The target is a PH domain-containing protein from Paraflavitalea.

Target sequence: MSEQDNIFLVQQQLSAEFNIRPVSRYEEWMQELAAAINQLIQTDFNGLVNLLYRLDVSEARLKQVLTQEAGTNAGELIAGLMVERQLEKINTRNLFKAPNDIPDDEKW

Starting binder: SMSSFDFLMDLIKDALEKYKGSGISEDEVEEFMEELKGMSPTDQFKAVMAFIEKIKEAAEKNQ

A model of the two together, with the target as the first chain:
């Protein structure tokens, strides 16, 4: 899968989690994701923490980013971490997927 | 699973270790932690992030 296909898949997955539209412009979508996370902070912070566990976002990395970037919009920081983690999962799955084509340098 | 409160306490601990030069006293930290107990989880998060920013800024001024 191309990197653009992977990004689109992450947009679909996270858009479903937050009930937002997967728009074609990534920066606009990231702003909507960050806003949805900020709203979740305001309405159900415990739910956000549980979601981060379900999405397998690294607790250590989350603490590091929030500490180093204290004063920055928390929704933006957390959105970046969610996207980063979902891309890692897709890339790991692609590395273990059996190839459909055999490389040219393999013996017959 | 870790509660949101436990997560926030760990976040304060990590910030104090990262920004050791802040000059924030143990008494000040204990007073802040007591204030958190009366807050909702959302208000706790907001207060913790503001406290960490204070710790970071104080450490940077003490350089």

All structures and binding effects here are computed rather than measured, and may be mistaken.

What happens when the binder takes the swap K56E, in helix 3?

Prediction: The mutant is expected to be a far weaker binder, so the starting design remains the parent, the best so far. Binder K56 hydrogen-bonds to the backbone of target Q68, whereas glutamate only grazes target A70. Binder M49 and I52 also lose their packing on A70. A likely reason is that lysine can donate a hydrogen bond to a backbone carbonyl and a carboxylate cannot.

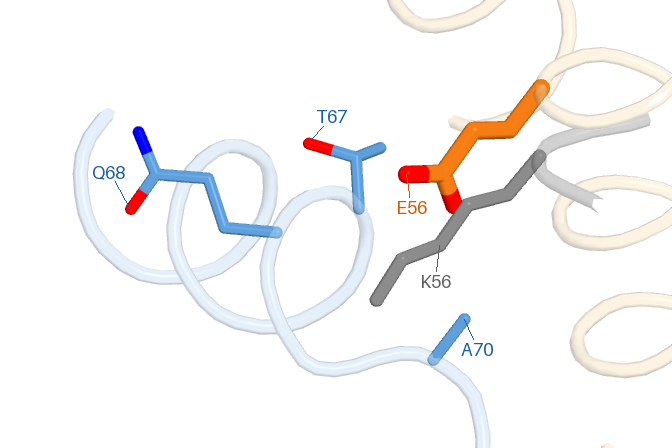
K56E beside target T67, Q68 and A70, with the old side chain gray, the new one orange and the target's residues blue. These views use one predicted model apiece and draw its polar contacts as dashes; some don't hold up in repeat predictions, and the text doesn't count them.

How does F45R+M49G, both in helix 3, compare?

Prediction: It ranks far lower and is dropped. In the parent, binder F45 rests against target I41, F45 and A74, and binder M49 against target L66 and A70. The mutant has no reliable modelled position on the target. Adding a charge to this greasy patch and removing a side chain could each do harm.

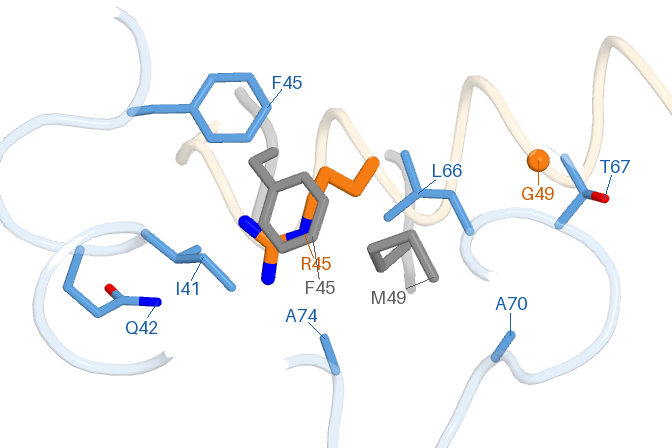
F45R+M49G with target I41, F45, L66, A70 and A74.

What about F7Y+K18R, in helix 1?

Prediction: This mutant is predicted to bind much more weakly, and the parent stays. Binder F7 lies against target E59, L62, K63 and L66, and binder K18 against target Q68. After the swaps, the binder cannot be placed with confidence. Tyrosine's hydroxyl may be awkward to bury beside the leucines, though the arginine could also contribute.

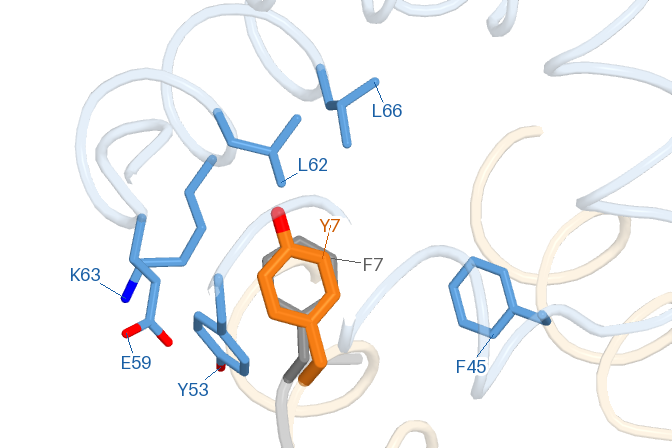
F7Y with target E59, L62, K63 and L66.

What does T42S do in helix 3?

Prediction: It ranks higher and becomes the parent. Threonine packs against target I41 and Q42 and hydrogen-bonds to the I41 backbone. Serine gives up the packing on I41 but bonds to the backbone of both residues. A side chain without threonine's methyl branch may simply sit more easily this close to the target's main chain.

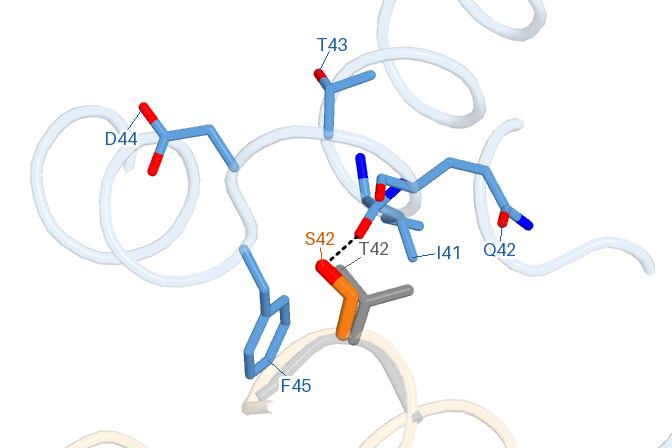
T42S with target I41, Q42, T43 and D44.

How does the new parent respond to A15V+K18R, in helix 1?

Prediction: The mutant ranks worse and is set aside. Valine presses on target T67, which alanine hardly reaches, and arginine keeps lysine's contact with target Q68. Binder K56 gains a hydrogen bond to the T67 backbone, but binder Y19 loses its own. The salt bridge from binder D10 to target K63 also goes, as does the packing of binder I52 on target A70. The added bulk may nudge the helix out of place.

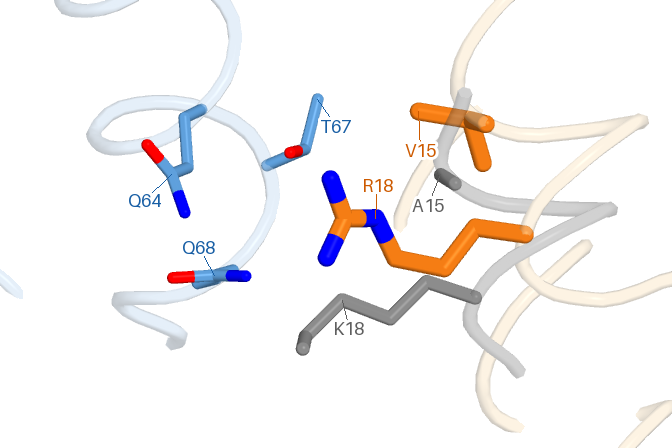
A15V+K18R with target Q64, T67 and Q68.

What comes of M2W+K18L, in the opening loop and helix 1?

Prediction: A stronger binder is expected, and both swaps are carried forward. Leucine packs on target T67 as well as the Q68 that lysine touches, and binder K56 gains a hydrogen bond to the backbone of target A70. Position 2 stays loosely engaged: methionine brushes target Y53 and E59, and tryptophan brushes target V49. The extra nonpolar packing may help, but neither swap can be credited alone.

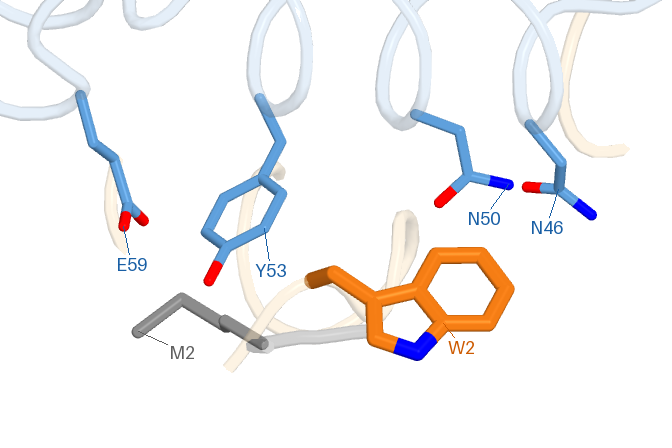
M2W with target N46, N50, Y53 and E59.

Where does Y19R+F45V land, with one swap in the loop after helix 1 and one in helix 3?

Prediction: It ranks far below the parent, which is kept. Arginine preserves tyrosine's hydrogen bond to the backbone of target T67. Valine still touches target I41 and F45 but, unlike phenylalanine, misses A74, and binder S4 and L8 come away from target F45. That suggests valine is too small for this hydrophobic cluster, although it is not tested alone.

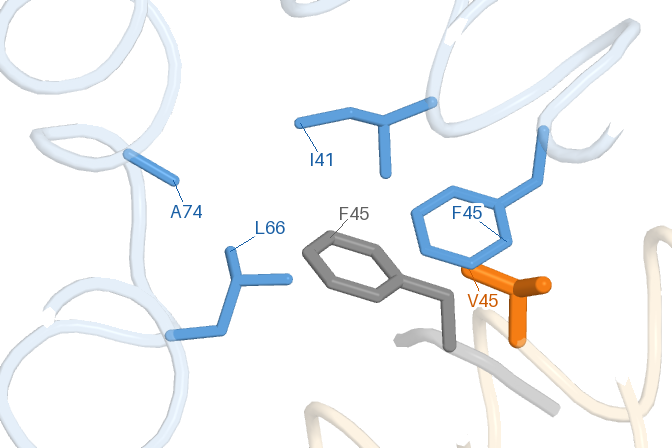
F45V with target I41, F45, L66 and A74.

And F7Q+L18R, in helix 1?

Prediction: Binding is predicted to be much weaker, so neither swap is kept. The parent sets binder F7 against target E59, L62, K63 and L66, and binder L18 against target T67 and Q68. The mutant yields no trustworthy arrangement. Glutamine is plausibly a poor partner for the target's leucines, but as with F7Y, an arginine at 18 clouds the comparison.

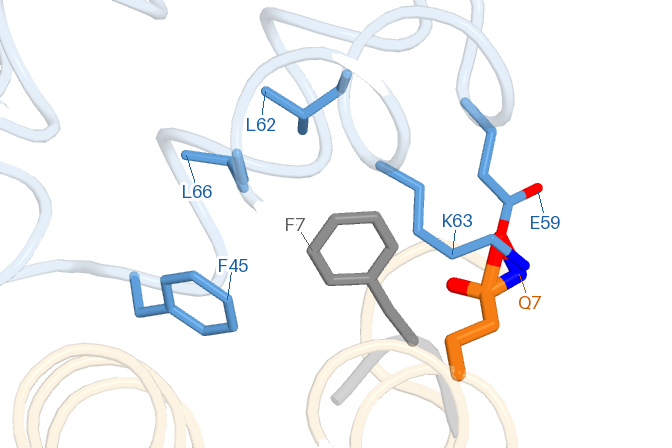
F7Q with target E59, L62, K63 and L66.

What is the effect of S4E+L11F, also in helix 1?

Prediction: The mutant ranks much worse and is discarded. Like serine, glutamate packs on target F45 and hydrogen-bonds to target N46. Phenylalanine keeps leucine's contacts with target K63 and L66 but loses T67. Binder F45 now reaches target L66, while binder F7, L8 and L18 lose target L66, F45 and T67 respectively. Losses spread along the helix suggest that the ring props it away from the target, though glutamate may share the blame.

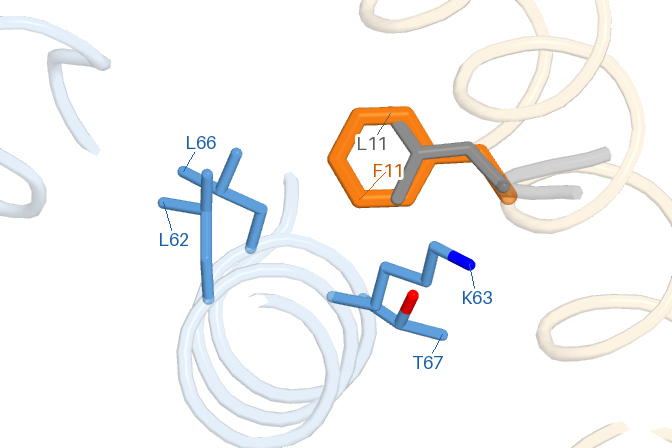
L11F with target L62, K63, L66 and T67.

How does S4P+F7L fare, near the start of helix 1?

Prediction: It is predicted to bind more tightly and becomes the parent. Proline, which often suits a helix's first turn, trades serine's hydrogen bond to target N46 for packing across target F45, N46 and V49. Leucine keeps target L62 and K63 but lacks phenylalanine's contacts with E59 and L66. Binder S1 settles on target Y53 and binder W2 on target L52 and V57, while binder L18 leaves target T67 and Q68. Together, the swaps may let the binder's N-terminus nestle into a hydrophobic patch.

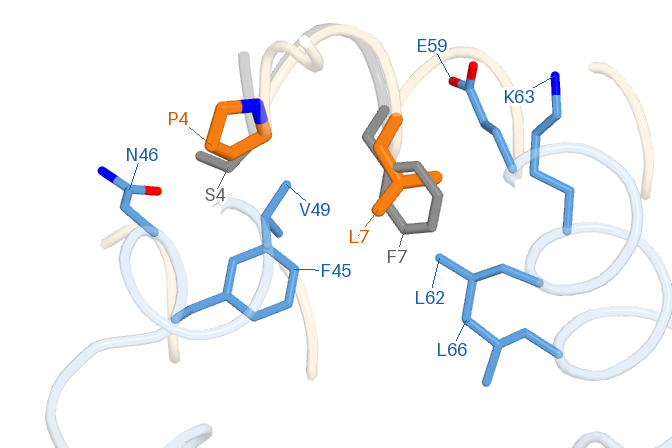
S4P+F7L with target F45, N46, V49, E59, L62, K63 and L66.

What does E53V change, in helix 3?

Prediction: The ranking is about the same, and the parent stays. Glutamate lies on target A70 and G71, valine only on A70, and binder L18 regains target Q68. The charge at this position appears to matter little.

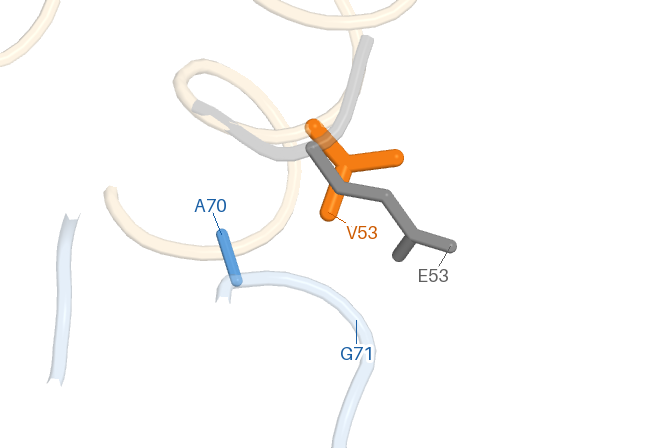
E53V with target A70 and G71.

What follows from P4Y+K46N, in helices 1 and 3?

Prediction: The mutant ranks roughly level with the parent and does not replace it. Tyrosine covers target F45, N46 and V49, as proline does. Asparagine keeps lysine's hydrogen bond to target Q42 without the packing, and binder P41 slips off target N46. Both positions seem tolerant, unless opposing effects cancel.

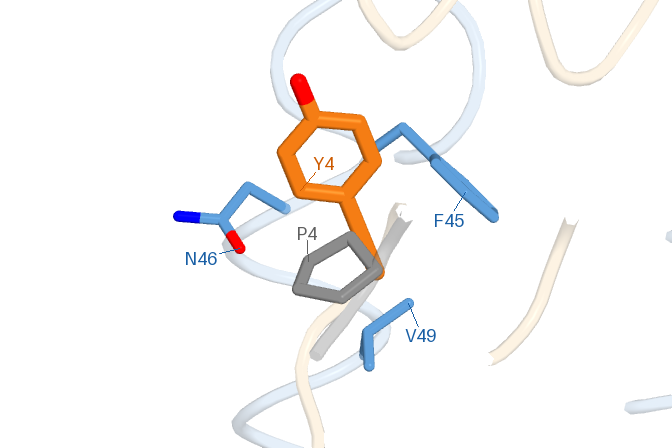
P4Y with target F45, N46 and V49.

What about L7F+L8V, at neighboring positions in helix 1?

Prediction: This mutant is expected to be a weaker binder and is not kept. Phenylalanine recovers target E59 and L66, but valine has no stable contact where leucine touches target F45. Binder W2 gains a hydrogen bond to target E59 and loses target V57, and binder L18 regains target Q68. Binder P4 and P41 lose target V49 and N46 respectively. Either the larger ring or the shorter valine could be unsettling the N-terminal packing.

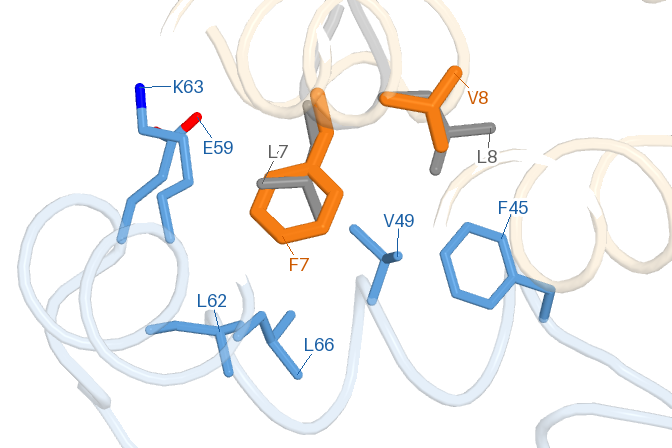
L7F+L8V with target F45, V49, E59, L62, K63 and L66.

How does L11Y+S42T, in helices 1 and 3, turn out?

Prediction: It ranks far lower, leaving the parent in place. In the parent, binder L11 packs on target K63 and L66, and binder S42 bonds to the backbone of target I41 and Q42. The mutant has no dependable modelled complex. Since the starting design accommodates threonine, tyrosine is the likelier cause, in line with the earlier mutant carrying a ring at 11.

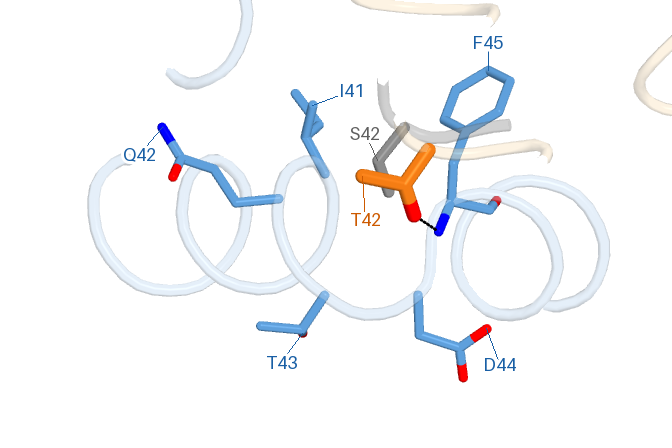
S42T with target I41, Q42, T43 and D44.

What happens with P4I, in helix 1?

Prediction: Binding is predicted to be essentially unchanged, so proline stays. Isoleucine makes the same contacts with target F45, N46 and V49. Binder L18 picks up target Q68, while binder W2, L8 and P41 lose target S58, F45 and N46 respectively. Covering this surface seems to matter more than having proline's ring.

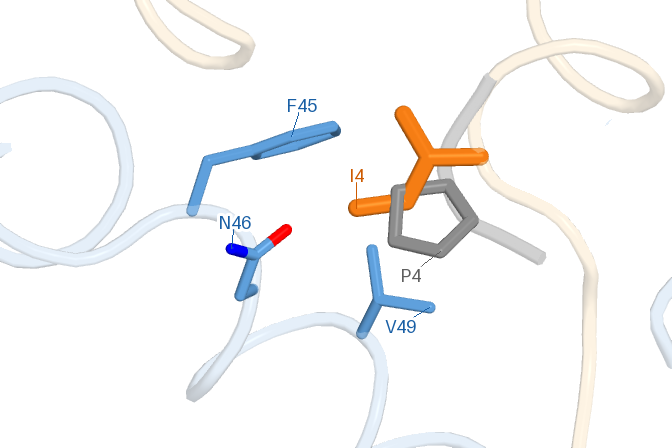
P4I with target F45, N46 and V49.

Where does L8Q+F45M, in helices 1 and 3, stand?

Prediction: A much weaker binder is expected, and the swaps are dropped. Binder L8 and F45 both lean on target F45 in the parent, with the phenylalanine also reaching target I41 and A74. The mutant's placement is too uncertain to read. A polar amide and a flexible methionine probably make a poorer partner for the target's ring, though their effects cannot be separated.

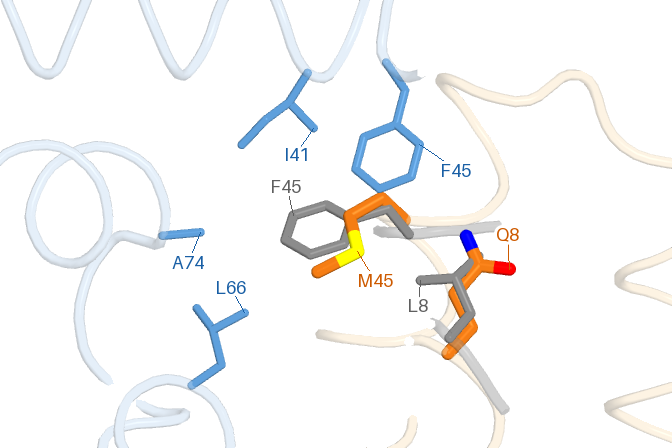
L8Q+F45M with target I41, F45, L66 and A74.

What does S42A do, in helix 3?

Prediction: It ranks about even with the parent, which is retained. Alanine still packs on target Q42 but lacks serine's hydrogen bonds to the backbone of target I41 and Q42. Those bonds therefore seem dispensable, and serine's advantage over threonine more likely comes from its size.

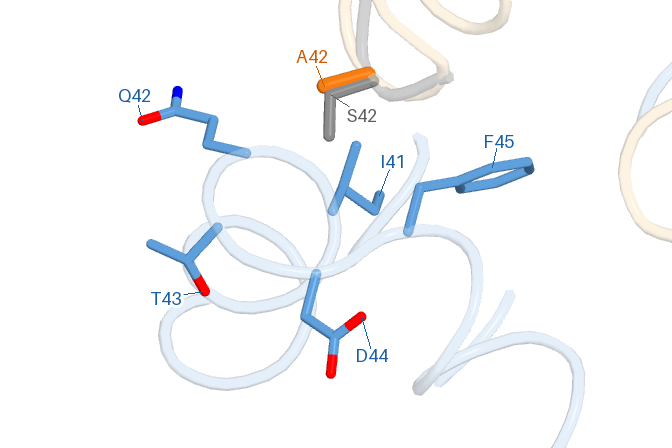
S42A with target I41, Q42, T43 and D44.

The best design overall carries M2W+S4P+F7L+K18L+T42S. It ranks far higher than the start, and its interface is predicted with confidence.

Final binder: SWSPFDLLMDLIKDALELYKGSGISEDEVEEFMEELKGMSPSDQFKAVMAFIEKIKEAAEKNQ

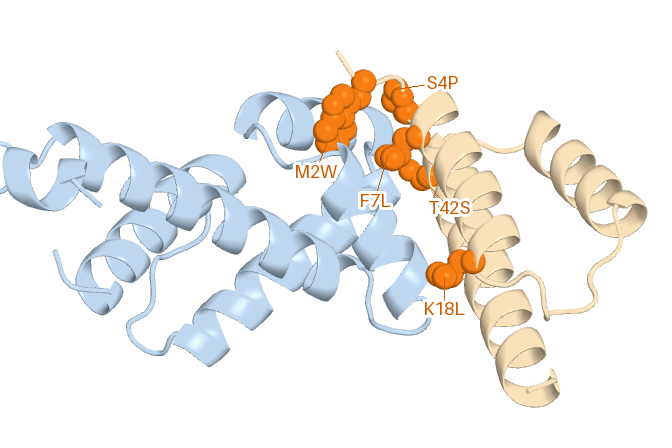
The whole final complex, with the target pale blue, the binder pale orange and the side chains that differ from the start as orange spheres.

So what does this target want from a binder? The predictions favor a closely fitted hydrophobic face. Binder F45 and L8 meet target F45, binder L7 and L11 lie along target L62, K63 and L66, and binder M49 and I52 cover target A70. At the N-terminus, binder W2 spreads over target V49, L52, Y53, V57 and L62, beside a position 4 where proline, isoleucine and tyrosine all appear to serve.

Around that face, the predictions favor a small residue at binder position 42, serine or alanine, and lysine at 56 to bond to the target backbone. Binder Y19 bonds to the backbone of target T67, binder K46 to target Q42, and binder D10 forms a salt bridge with target K63. Position 53 accepts glutamate or valine, and L18, though carried forward, ends with no steady target contact.

The clearest thing to avoid is glutamate at binder position 56. With less certainty, because these swaps come in pairs, the predictions also disfavor aromatic rings at 11, polar groups at 7 and 8, arginine at 18, glycine at 49, and replacing the binder's phenylalanine at 45.